# A nanobody against Kaumoebavirus thymidine kinase

The surface this nanobody covers on Kaumoebavirus thymidine kinase takes in one side of a helix, several strands and the loops around them. All structures and binding effects described here come from computation and have not been measured in a laboratory.

Target sequence: MAGKIISIVGPMYAGKSESLIRMVNRYTIAKKKCLVIAHSSDNRYSEGHNLCTHSGISIPALKLEKLQLDASPYDVVAIDEGQFFSDLIDFVDEWARKGKIILVSALSADYKMEPFPIVARLLARSEKIVPITAICSECQKSASFTKKINGDGALIDVGGIDKYKATCRKCHASVSNVST

Starting nanobody: QVQLVESGGGVVQPGRSLRLSCAASGSDFSFIEVGWYRQAPGKQRELVASIIVPVKKTNYADSVKGRFTISRDNSKNTMYLQMNSLKPEDTAVYYCYAIEPVTPGGPDGKPDNYWGQGTQVTVSS

Computed backbone of the complex, before any changes:
Amino acid sequence: MAGKIISIVGPMYAGKSESLIRMVNRYTIAKKKCLVIAHSSDNRYSEGHNLCTHSGISIPALKLEKLQLDASPYDVVAIDEGQFFSDLIDFVDEWARKGKIILVSALSADYKMEPFPIVARLLARSEKIVPITAICSECQKSASFTKKINGDGALIDVGGIDKYKATCRKCHASVSNVST
Amino acid sequence: QVQLVESGGGVVQPGRSLRLSCAASGSDFSFIEVGWYRQAPGKQRELVASIIVPVKKTNYADSVKGRFTISRDNSKNTMYLQMNSLKPEDTAVYYCYAIEPVTPGGPDGKPDNYWGQGTQVTVSS
Repeated sequence: MAGKIISIVGPMYAGKSESLIRMVNRYTIAKKKCLVIAHSSDNRYSEGHNLCTHSGISIPALKLEKLQLDASPYDVVAIDEGQFFSDLIDFVDEWARKGKIILVSALSADYKMEPFPIVARLLARSEKIVPITAICSECQKSASFTKKINGDGALIDVGGIDKYKATCRKCHASVSNVST
Repeated sequence: QVQLVESGGGVVQPGRSLRLSCAASGSDFSFIEVGWYRQAPGKQRELVASIIVPVKKTNYADSVKGRFTISRDNSKNTMYLQMNSLKPEDTAVYYCYAIEPVTPGGPDGKPDNYWGQGTQVTVSS
């Protein structure tokens, strides 16, 4: 009867959405009905109802701003970029209590190594936490952190994804404020 | 397997009403989206109305807003299109459709939409 919350967390570029899709595919092979949710602010890769990986694999996804939905017909609900949903905690608590498996991908921390408060609350109630890493863009070792790339030249690269890189602890601490 | 069966089409005079029904048969009725398309002779198929099921959001084509109402009876896995104040330009074959949640398929397995066979609606004076 009781469901569970599984969180996939890590820095930018760790492959969290790919890991989320891989989990969803395993549940669908096991004959579970899966609903996939992407935030409506993520329209960089597709229009309409898809969540796409960089490898070109896509699955249908409902693009939402809020998690005000009825999940009763589904066995599994997968939420990409959970940090964007202000009602995330209420949703995962309700539907896990109702026996659903809730999968959430989320950034583990901001670029200052501070928690996103909603993700911290998510982790506190997750039965499973899956930390994943990227490859450090500076030294090629395992990267657990998001570092801001300061674009000093009048906001030349205004794309949000172009403003961040994944680094290890040592490289995160290295001085990069010269480009501010 | 899921099958969609439309009913309720026919010939009516302008200004009258019809109610289309679309019954889903099969064991799994957990659709993400359901709705109606129509295709008039010599024209492209167009969306008429839809329901995004998990959020209960309805969408309508501009040409039918205020005249048509889509609804769903969850207990019967049936959806309806109430068509009021019918006009000759509403004459078309009406198709119901449904989109199921993510299903198994591996790299090549994208979910297929389910479509009904269509029901003719003719509005003539």

Residues are numbered sequentially along each chain, without an antibody numbering scheme. Every mutation is in the binder, and each variant is compared with the baseline, the best design so far.

## CDR2 and CDR3

The starting design has no reliable pose, so no contacts can be assigned to K56 in CDR2 or T103 in CDR3. Combining K56Y and T103H leaves the ranking about the same. The pose stays unresolved, and neither mutation is kept.

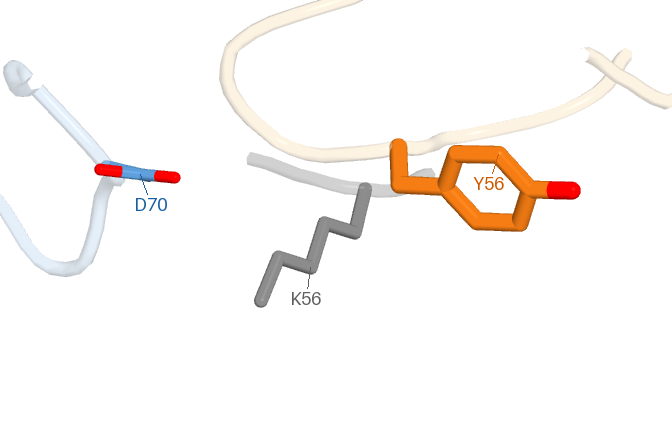
K56Y near target D70, with the old side chain in gray, the new one in orange and target residues in blue. Dashes in these pictures mark polar contacts in a single prediction; the text goes by what most predictions agree on, which may be fewer bonds.

G106W puts a large aromatic ring on a CDR3 glycine with no established partner. This variant scores above the start and becomes the baseline. A pose emerges, with W106 against target I21, N25, I57 and I59 and its backbone hydrogen-bonded to N25. The ring probably anchors the loop by covering nonpolar surface.

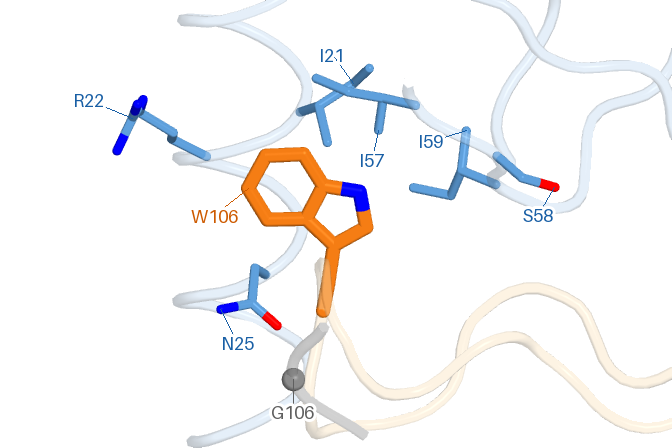
G106W with target I21, N25, I57 and I59.

Next come V55N and V102L. In CDR2, V55 rests on target L64 and L69, while in CDR3, V102 meets target V24, T28 and I59. Predicted affinity decreases sharply, and the pose becomes uncertain. An amide may suit the leucines poorly, or the longer side chain at 102 may crowd its site.

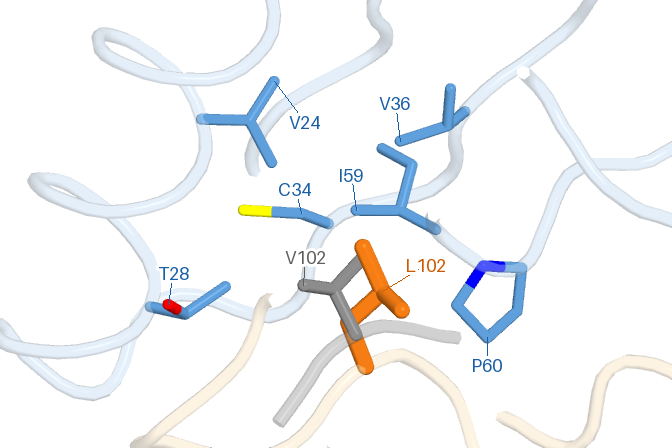
V102L among target V24, T28, I59 and P60.

## CDR1 and the neighbouring loops

I32E introduces a charge where CDR1 leans on target Y74. The variant ranks far lower and has no dependable pose. A likely reason is the cost of stripping water from a carboxylate in largely nonpolar surroundings.

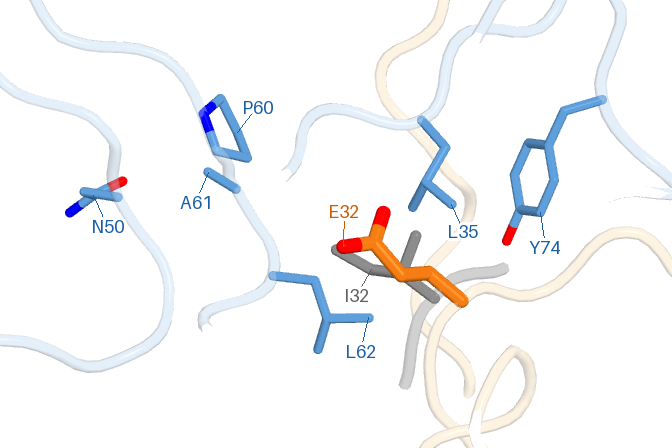
I32E beside target L35, L62 and Y74.

F31E and P111L alter a CDR1 residue whose backbone hydrogen-bonds to target Y74 and a CDR3 proline lying against target P60. The predicted effect is strongly negative, again without a settled pose. Either change could disturb loop shape, and their effects cannot be separated.

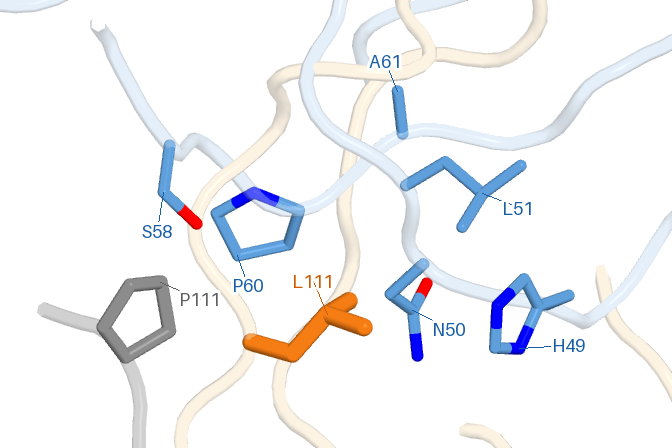
P111L, with the variant laid onto the earlier pose, near target H49, S58 and P60.

F29S removes a CDR1 ring that has no lasting contact with the target. The ranking is essentially unchanged, so the baseline stays. S29 grazes target P73, and binder S30 leaves target K33. The phenylalanine appears dispensable here.

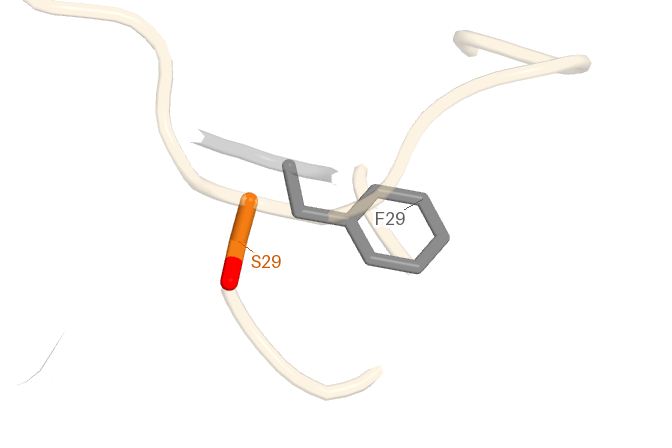
F29S, with no target residue close enough to be drawn.

I32L is paired with P54Y. I32 touches target Y74, while P54 in CDR2 nestles among target L35, L62, L69 and Y74 and shares a backbone hydrogen bond with D70. This is a much poorer predicted binder, with no trustworthy pose. Tyrosine may be too big for the proline's niche, though I32L could also contribute.

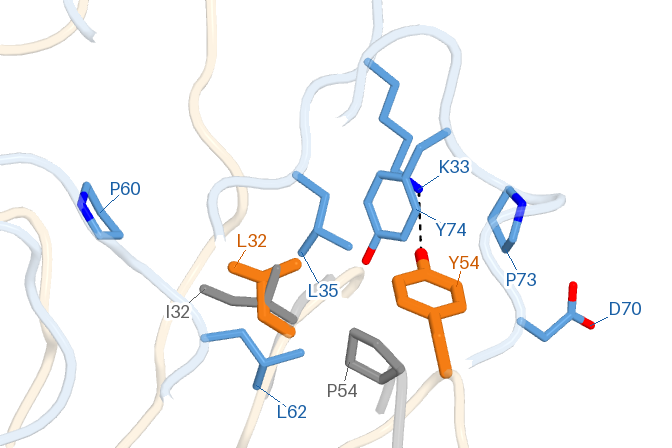
P54Y and I32L with target L35, L62, D70 and Y74.

S30R and W106L replace a serine lying against target K33 and Y74 and the tryptophan that spans the target's helix and strand. The variant scores below the baseline, and its placement is uncertain. Arginine may be repelled by K33, and leucine offers less surface than tryptophan.

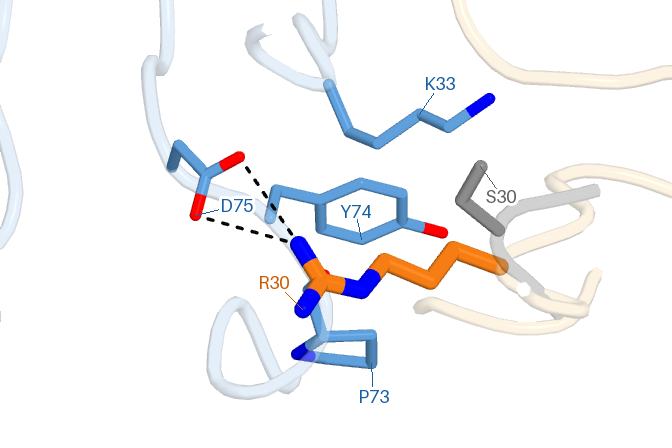
S30R near target K33, P73, Y74 and D75.

## CDR3 along the helix and strands

P104R and P107L exchange two CDR3 prolines, the first only brushing target T28 and the second lacking a steady partner. Predicted affinity increases, and both are carried forward. The pose shifts: L107 lies on target N25, T28 and I29, while R104 merely skims T28 and I29. Binder V102 and W106 gain target P60, although W106 no longer packs against N25. Leucine's coverage of the helix is a plausible explanation, but both mutations also free the backbone.

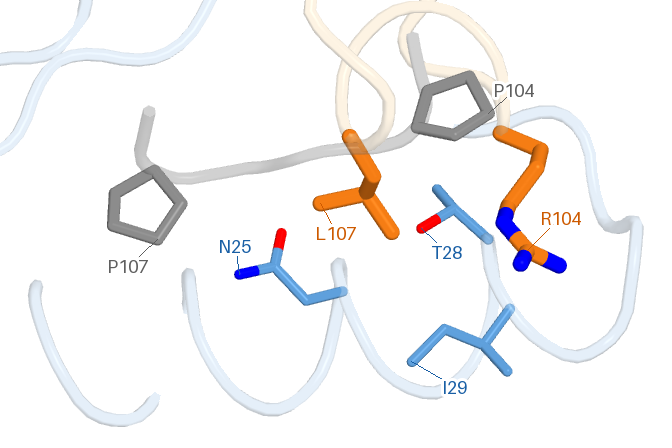
P107L and P104R beside target N25, T28 and I29, with the old binder laid onto the new pose.

D112N neutralizes a CDR3 aspartate that sits against target P60. The result is a better predicted binder and the new baseline. N112 keeps that contact, and binder S30 now touches target P73 and Y74. A neutral amide is probably easier to hold against proline's nonpolar ring.

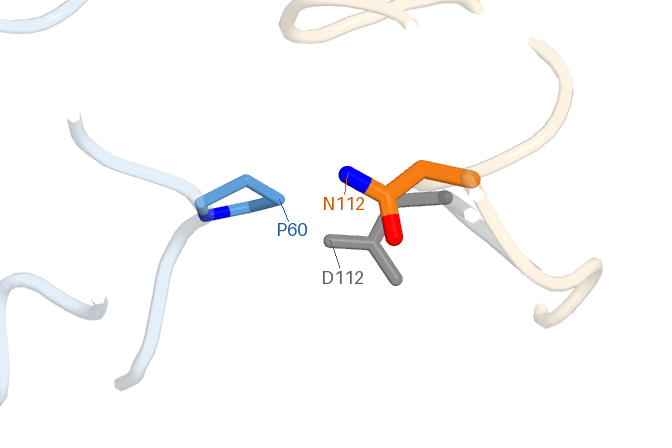
D112N next to target P60.

P101W and L107V change a CDR3 proline touching target Y74 and the leucine on the target helix. The pair scores far below the baseline. In a shifted pose, W101 reaches target P60, A61 and L62, but V107 loses the helix and W106 loses P60. The bulky ring may displace the loop, or valine may be too short.

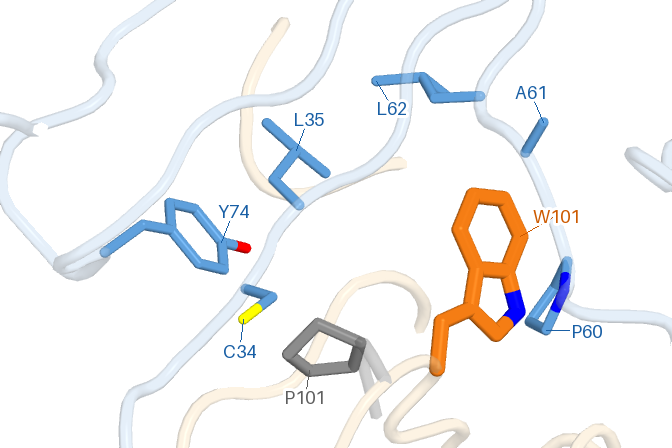
P101W with target P60, A61, L62 and Y74.

F31I accompanies N112D, altering the residue whose backbone bonds to target Y74 and the asparagine on target P60. Predicted affinity decreases steeply. I31 preserves the hydrogen bond, whereas D112 has no steady contact. This agrees with the earlier preference for asparagine, though losing the phenylalanine may add to the cost.

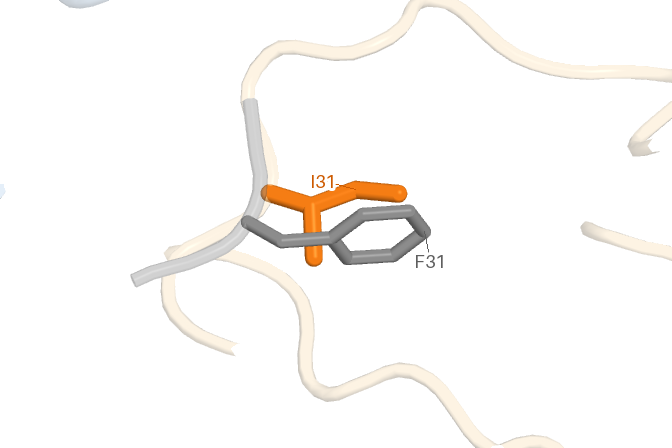
F31I, with no target residue within drawing range.

## The rim and centre of the interface

F29S returns, now with V34I; neither CDR1 residue has a regular target contact. This variant ranks higher and becomes the baseline. S29 just grazes target P73, and I34 has no steady partner. Elsewhere, S30 gains a backbone hydrogen bond to target Y74, I99 meets target H49, and V102 trades target V24 and T28 for C34. Since F29S was neutral in an earlier background, V34I or the combination may reposition the loops indirectly.

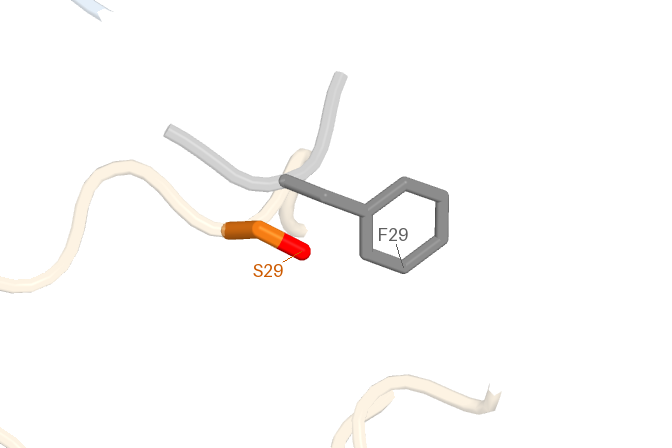
F29S, with no target residue near enough to show.

N59R lengthens a CDR2 side chain that makes no consistent target contact. The predicted effect is neutral, and the mutation is dropped. Arginine likewise finds no steady partner, suggesting a position outside the working interface.

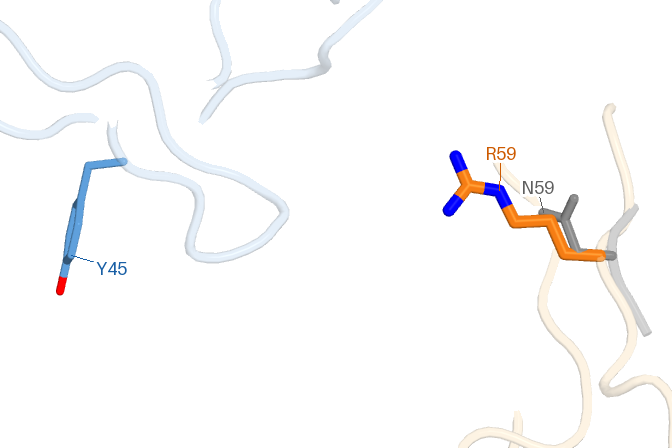
N59R with target Y45.

L107I moves the branch point of the side chain covering target N25, T28 and I29. The variant ranks lower. I107 retains only N25, and a new backbone hydrogen bond between V102 and target C34 does not compensate. Leucine branches farther from the backbone, which probably lets it reach along the helix.

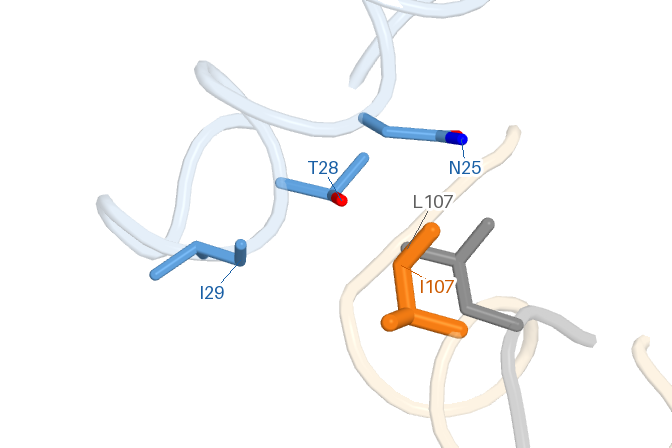
L107I against target N25, T28 and I29.

Y97V and L107G shrink a tyrosine at the base of CDR3, which has no steady target contact, and that same leucine. The predicted effect is heavily negative. The pose moves, with V97 meeting target L51 and G107 scarcely reaching N25, and S30 loses its hydrogen bond to target Y74. Losing the helix contact fits the other results at 107, although Y97V may share responsibility.

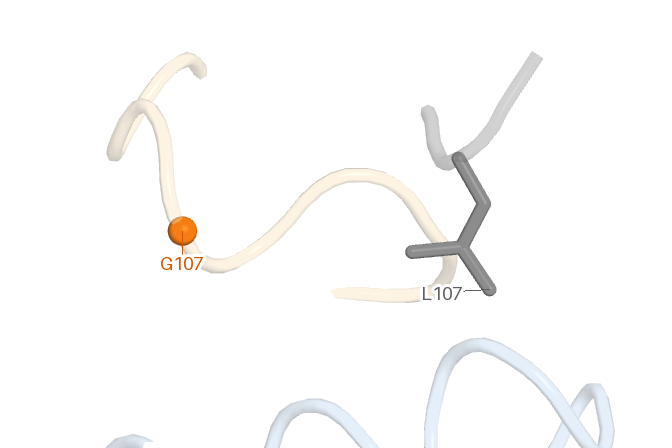
L107G, with the old binder laid onto the new pose and no target residue close enough to draw.

S30Q and R104E replace the serine hydrogen-bonded to target Y74 and the arginine skimming target T28 and I29. Together they make a poorer predicted binder. E104 forms a salt bridge with target K31, and Q30 touches target P73. However, the pose shifts, W106 loses target P60 and L107 loses target N25. An exposed ion pair may not repay that packing.

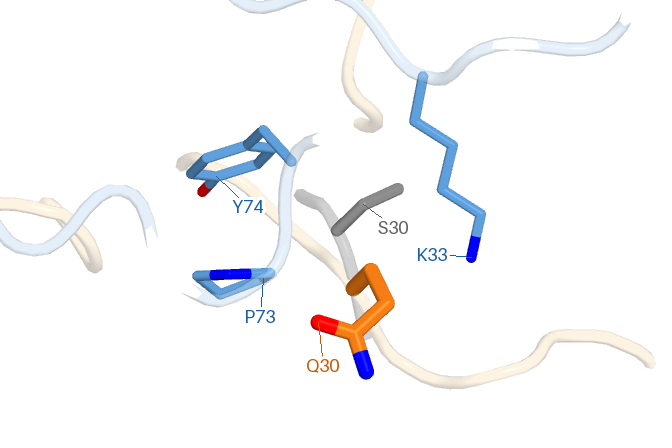
S30Q near target K33, P73 and Y74.

D28I and I32M both fall in CDR1, where D28 forms a salt bridge with target K33 and I32 now only brushes target L35, A61 and Y74. Predicted affinity increases, and both are kept. I28 has no steady contact, but M32 settles against target L35, P60, A61 and L62. Flexible, nonpolar methionine probably fills this patch better than isoleucine, though its effect is not isolated from D28I.

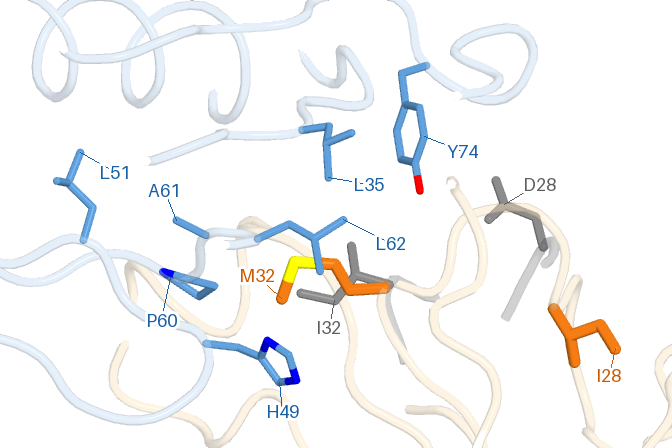
I32M and D28I with target L35, P60, A61 and L62.

## The whole interface

That last variant is the best overall, ranking far above the start with a confidently predicted interface. It carries D28I, F29S, I32M, V34I, P104R, G106W, P107L and D112N.

Final nanobody: QVQLVESGGGVVQPGRSLRLSCAASGSISSFMEIGWYRQAPGKQRELVASIIVPVKKTNYADSVKGRFTISRDNSKNTMYLQMNSLKPEDTAVYYCYAIEPVTRGWLDGKPNNYWGQGTQVTVSS

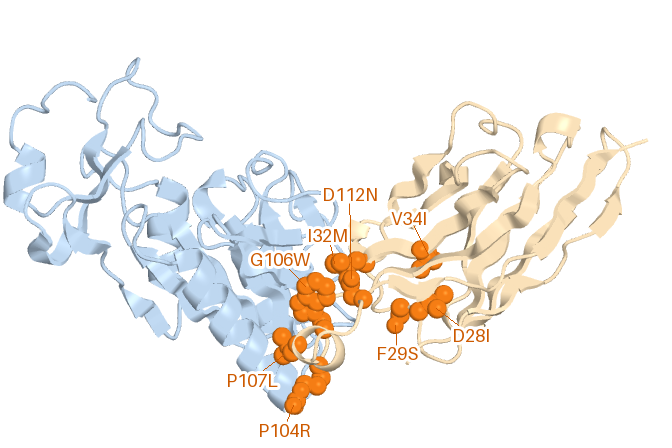
The final complex, with the target in pale blue, the binder in pale orange and side chains that differ from the start as orange spheres.

The predictions favor nonpolar coverage of the target's strands and helix. In CDR3, that means a large aromatic at 106 on target I59 and P60, leucine at 107 along target N25, T28 and I29, and neutral asparagine at 112 beside P60. In CDR1, they favor a flexible hydrophobic residue at 32 over target L35 and P60 to L62, while the backbones of S30 and F31 hydrogen-bond to target Y74.

Compact P54 and V55 cover the target's L62, L64 and L69, with P101 on target L35 and V102 on target I59 and P60. These seem worth keeping, though each was changed only alongside another mutation.

The predictions argue against acidic residues at 32 or 112, against shorter or beta-branched side chains at 107 and, less certainly, against extra bulk at 54, 101 or 102. They give no support to trading nonpolar packing for salt bridges to the target's lysines.